Student: How can a small protein grip a surface that mixes charged helices, hydrophobic side chains and a strand's polar backbone? The target is LigA from Streptomyces: MSAEGEDFVVRIGVYATEGDLARVVDGFRRLLDEGPEAYELAVVADQGELGELYEELPQQWRCQYPGADPGERGVWEIRVGVRADRQRMDALREALTRVVCPDPEHASPCPVPWAAGYTTGRWDVSL

The starting minibinder is: MEELIRELKKYVKDPNPIVVVYYRGKPYILRRVGKEVEMLLYSRWMIERIIKEYPDVIVVYRR

In silico complex, binder last:
């Protein structure tokens, strides 16, 4: 049970209000605190580049709520740095998406559109 | 998953088309990020909407 795994940064993109974002981050922290790994968590606001990476998220929100005003919604990326093996990283990534939207099959529209990826490397997630 | 990215990166062009991969039943989009290609997991509902509404979607199924 050593920290023999690899360094990953799990990256969760969301199209959210600040209120929704705070709730999701809180849920992420709760999930991660229950797990065995040390972690770092950071939230990155879109400055243009994230909007390009996650361009489908606002589009999906508009499809879900035609004609609705998005208000303060923006694109954000939540970064979670962990040291884990690949299978555990994959499971963590999927569990984090269920914090965003609890439908286990993700077959229904999620009020907060999301996408989930990862990069390898150091788990220092500071900007 | 990395070997799947390696196989499919030739289809990932800037700006298009969108490449959707169902890998072990879960839906991903391949996107170019700098020099790298990433597979981003999306909700099934969202992917089904993308396939329906975008004209240039390549869909790949991989077990």
């Amino acid at each position: 049970m050593s920290a023999e795994g690899e360094d990953f940064v799990v990256r969760i993109g969301v199209y959210a209000t600040e209120g929704d974002l705070a709730r999701v981050v809180d849920g992420f922290r709760r999930l991660l605190d229950e797990g065995p790994e040390a972690y770092e968590l950071a939230v990155v606001a879109d400055q243009g580049e994230l909007g390009e990476l996650y361009e489908e998220l606002p589009q999906q929100w508009r499809c879900q709520y035609p004609g609705a005003d998005p208000g303060e919604r923006g694109v954000w990326e939540i970064r979670v740095g962990v040291r884990a093996d690949r299978q555990r990283m994959d499971a963590l990534r999927e569990a984090l998406t269920r914090v965003v939207c609890p439908d286990p099959e993700h077959a229904s529209p999620c009020p907060v559109p999301w996408a989930a990826g990862y990069t390898t490397g150091r788990w220092d997630v500071s900007l | 998953m990395e070997e799947l990215i390696r196989e499919l990166k030739k289809y990932v062009k800037d700006p298009n088309p969108i490449v959707v991969v169902y890998y072990r039943g879960k839906p991903y989009i391949l996107r170019r990020v700098g020099k790298e290609v990433e597979m981003l997991l999306y909700s099934r509902w969202m992917i089904e909407r993308i396939i329906k509404e975008y004209p240039d979607v390549i869909v790949v199924y991989r077990r």

Tutor: It must make up for the water it displaces from each. The structures and binding effects here, however reasonable, are computed rather than measured. Each round mutates the best binder so far, called the reference.

Student: What does L41M/R44I/M46R do?

Tutor: It ranks worse than the start, which remains the reference. The mutations alter the binder's third strand and move a positive charge along its second helix, but neither design docks reliably, so contacts offer no explanation.

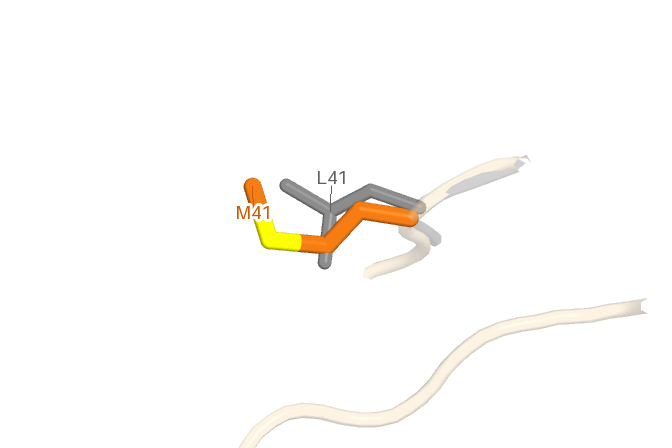
L41M, with the old binder overlaid on the new pose; close-ups show old side chains gray, new ones orange and target residues blue, though none is near enough here. Dashes in these pictures mark polar contacts in a single prediction; some don't hold up in repeat predictions, and the text doesn't count them.

Student: And K26R/I29L/M46Y?

Tutor: This scores far above the start and becomes the reference. A defined pose appears: on the binder's second strand, R26 forms a salt bridge with target E94, and L29 touches target E56. Binder Y46 hydrogen-bonds to E56 and lies against target Q60. Tyrosine offers a hydroxyl that methionine lacks, although the three mutations share the credit.

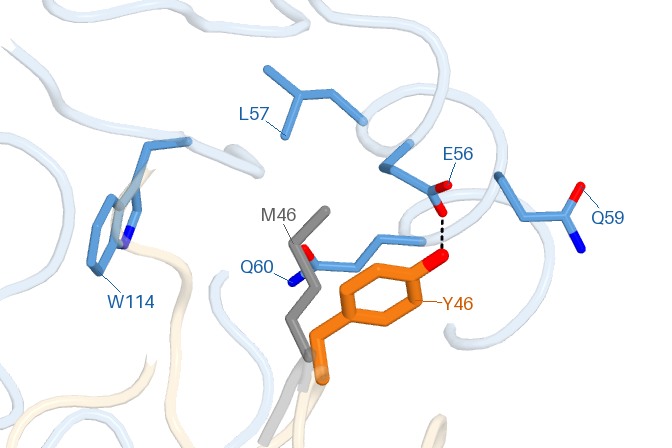
M46Y beside target E56, L57, Q59, Q60 and W114.

Student: What about S43P/W45R/Y54R?

Tutor: It ranks about level, so the reference stays. Binder P43 adds contacts with target Q60 and H106, and R54 pairs with target E56. However, arginine at 45 gives up most of tryptophan's broad packing, so gains and losses may cancel.

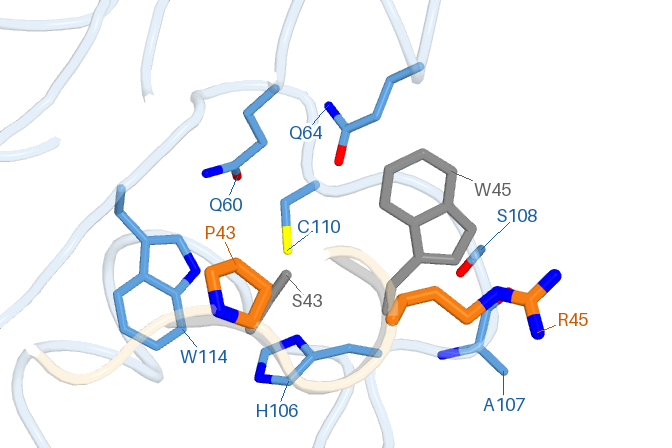
W45R and S43P near target Q60, H106, A107 and W114.

Student: How does M1E/E38L/L41V fare?

Tutor: The calculation strongly disfavors it, and no reliable pose remains. In the reference, binder E38 rests against target L53, and L41 against target W114 and A116. Valine may be too short to replace that leucine.

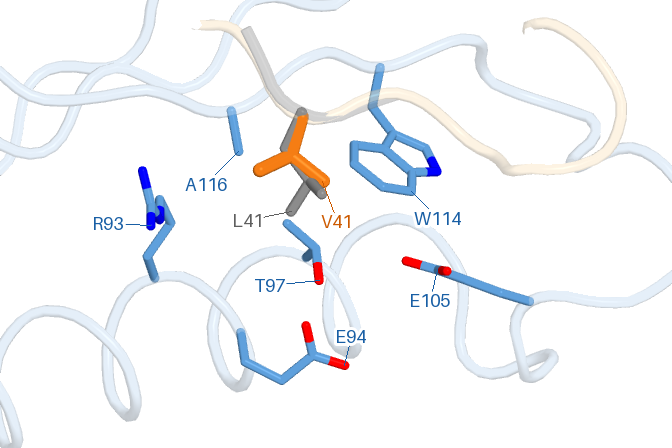
L41V near target T97, W114 and A116.

Student: What happens with R31F/G34S/R49H?

Tutor: Binding is predicted to weaken greatly, and the pose becomes uncertain. In the reference, binder R31 forms salt bridges with target E55 and E56, which phenylalanine cannot do. Binder G34's backbone bond to target E52 and R49's contact with target C63 may also matter.

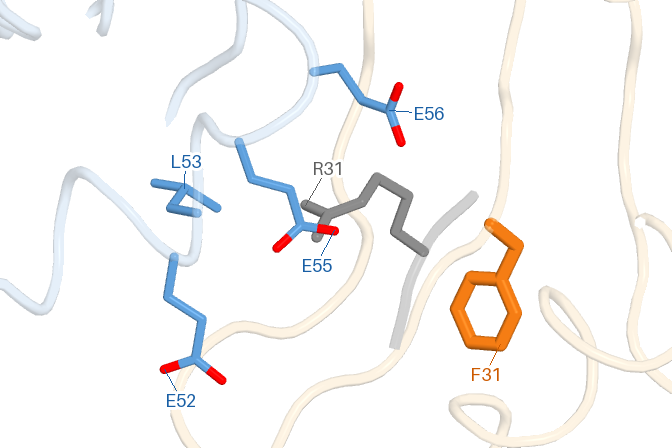
R31F, overlaid on the earlier pose, with target E52, L53, E55 and E56.

Student: And V33L/Y42F/R44Y?

Tutor: It ranks far worse. Binder L33 loses valine's contact with target E52, while Y44 touches target E105 but lacks the backbone hydrogen bond to target H106. Binder F42 keeps tyrosine's packing partners, so the lost anchors seem the readier explanation.

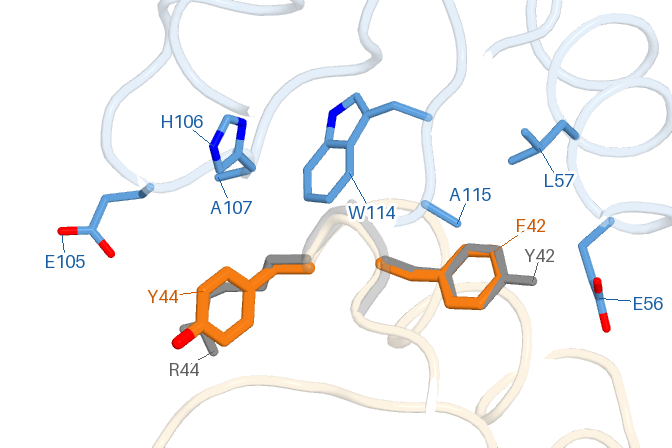
Y42F and R44Y near target E56, E105, H106 and A115.

Student: What does E38R/L40Q/L41M give?

Tutor: It scores below the reference. Binder M41 preserves leucine's contacts, but R38 and Q40 only graze the target. The reference's L40 covers target L53, Y54 and A115, a hydrophobic patch that probably suits a polar amide poorly.

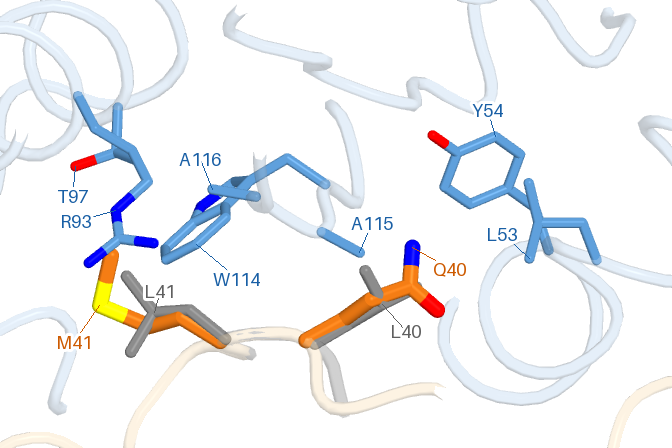
L41M and L40Q beside target L53, Y54, W114 and A116.

Student: How about Y23L/L41V/S43T?

Tutor: This is predicted to bind much more weakly, with no dependable pose. In the reference, binder L41 and S43 both touch target W114, while Y23 has no stable partner. L41V again accompanies a lost pose, which is suggestive without isolating it.

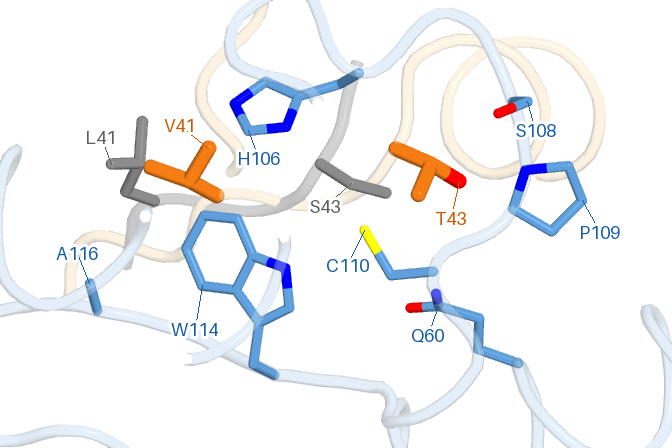
L41V and S43T near target Q60, H106, W114 and A116.

Student: And E36R/S43P/Y54R?

Tutor: It ranks better, and all three mutations carry forward. Binder P43 retains serine's contact with target W114 and adds Q60. Position 54, previously unengaged, gains a salt bridge to target E56, while binder R36 makes no lasting contact. Round three shares two of these mutations, so keeping binder W45 plausibly lets their benefit show, though E36R could contribute.

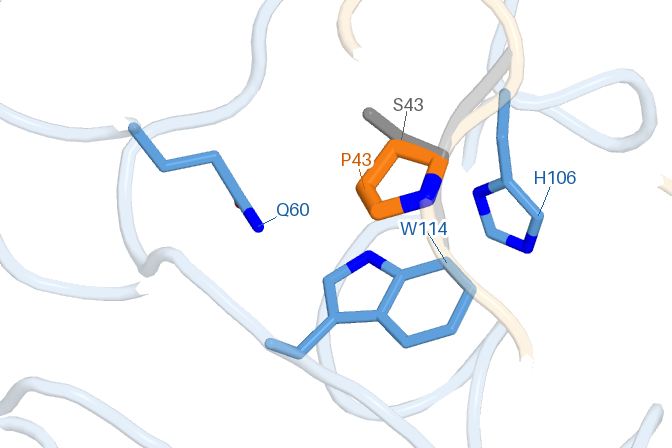
S43P with target Q60, H106 and W114.

Student: What comes of V33H/L40M/Y46N?

Tutor: The calculation disfavors it, and the pose shifts. Binder H33 loses contact with target E52, and M40 leaves target L53. Binder N46 keeps only target Q60, probably lacking tyrosine's reach to hydrogen-bond with E56.

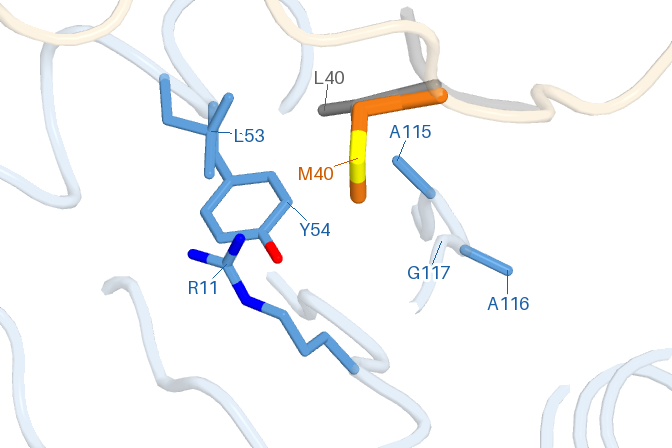
L40M near target L53, Y54, A115, A116 and G117.

Student: What about Y28D/L29H/W45Y?

Tutor: It scores far below the reference and has no trustworthy pose. The reference's Y28 hydrogen-bonds to target R93, its L29 touches target E56, and its W45 spans target Q60, C63, Q64 and loop residues A107 to P109. A smaller ring may fill that space less well, but any of the three mutations could be responsible.

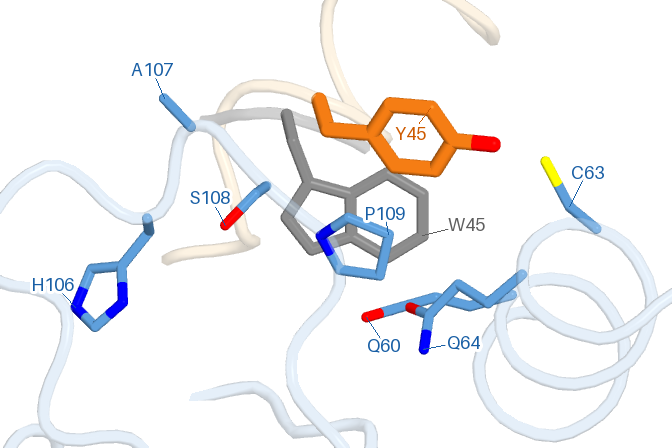
W45Y among target Q60, C63, Q64 and H106 to P109.

Student: How does E38P/L41S/R44M compare?

Tutor: Much weaker binding is predicted. Binder S41 and M44 keep the backbone bonds to target A116 and H106, but serine loses leucine's packing against W114 and A116. An extra hydrogen bond to A116 apparently cannot compensate, and proline may also strain the binder's strand.

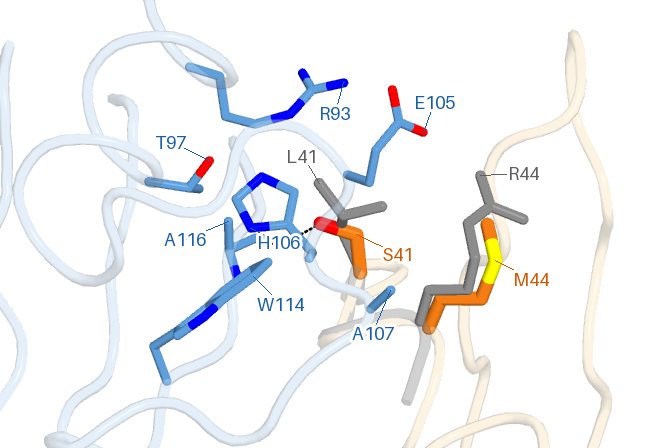
L41S and R44M near target H106, W114 and A116.

Student: And R36K/W45R/Y46M?

Tutor: That ranks worse. Binder R45 hydrogen-bonds to the backbone of target H106 and A107 but sacrifices tryptophan's packing. Binder M46 cannot supply tyrosine's hydrogen bond to target E56. Position 36 stays unengaged, so the lost rings are the likelier cause.

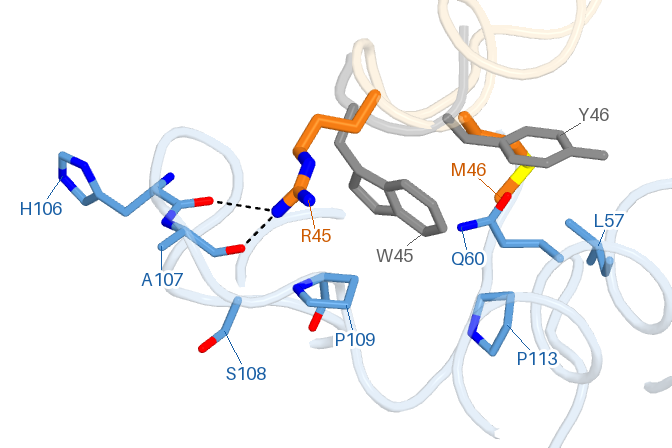
W45R and Y46M near target L57, Q60, H106, A107 and P113.

Student: What does L40V/W45V/R54T do?

Tutor: It is heavily disfavored by the calculation, leaving no clear pose. Two packing side chains shrink, and the charge that pairs with target E56 disappears. Each loss could contribute.

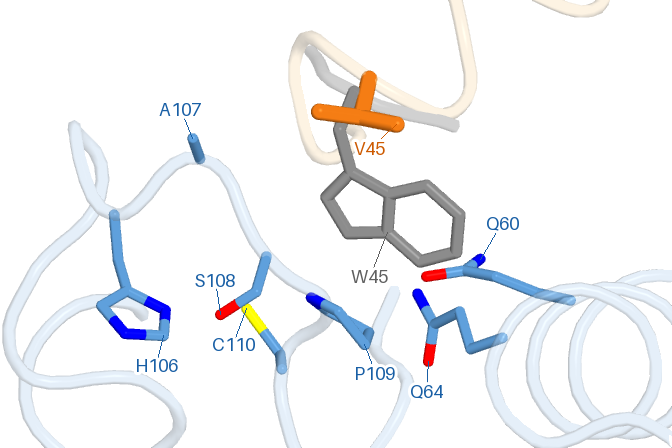
W45V near target Q60, Q64 and H106 to C110.

Student: How about D14P/N16H/I47V?

Tutor: This is predicted to bind more tightly and becomes the reference. None of these binder positions steadily touches the target before or after, and binder L29's contact with target E56 fades, so contacts do not explain the gain. Proline might stiffen its loop, but that is conjecture.

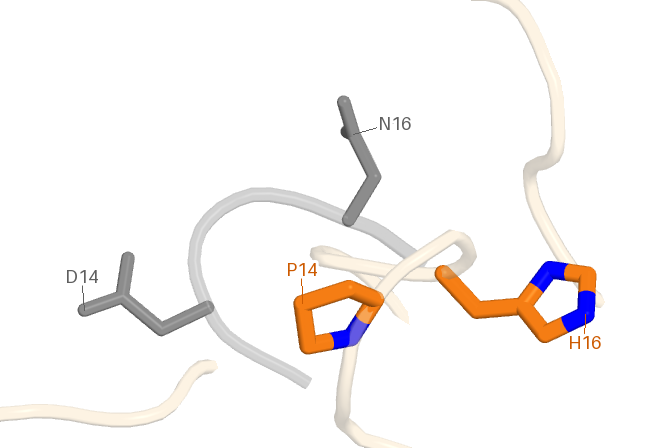
D14P and N16H, with the old binder overlaid on the new pose and no target residue near enough to draw.

Student: And L29F/R31E/Y42F?

Tutor: It scores far below the reference. Binder F29 gains packing against target E56, and F42 keeps tyrosine's partners. Binder E31, however, puts a negative charge beside target E55 and E56 in place of arginine's salt bridges, making repulsion the likely problem.

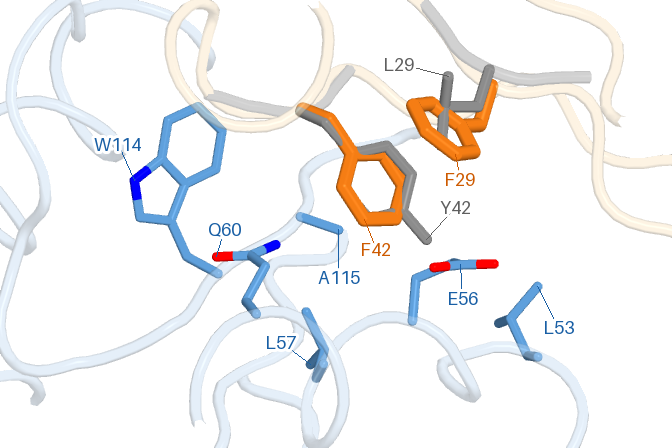
Y42F and L29F near target L53, E56, L57 and A115.

Student: Which design ranks best overall?

Tutor: The one from round fifteen, carrying D14P/N16H/K26R/I29L/E36R/S43P/M46Y/I47V/Y54R. It ranks far better than the start and has a confidently predicted interface: MEELIRELKKYVKPPHPIVVVYYRGRPYLLRRVGKRVEMLLYPRWYVERIIKERPDVIVVYRR

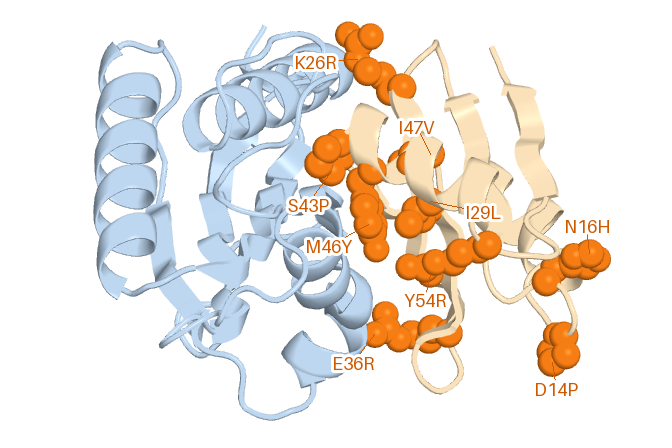
The final complex, with the target pale blue, the binder pale orange and side chains that differ from the start as orange spheres.

Student: What does this target want from a binder?

Tutor: The predictions favor a hydrophobic center with charged and aromatic support, though no mutation is tested alone. At the center, binder L40 covers target L53, Y54 and A115, binder L41 and P43 meet target W114, and the binder's backbone at 41, 44 and 45 bonds to target A116 and H106.

Around it, they favor tryptophan at 45 between the target's helix and loop, and tyrosines at 46 and 28 hydrogen-bonding to target E56 and R93. Arginines at 26, 31 and 54 complement the target's acidic E94, E55 and E56.

They disfavor designs with smaller or polar replacements for those leucines, a lost ring at 46, less packing at 45, or an acid facing the target's acidic helix.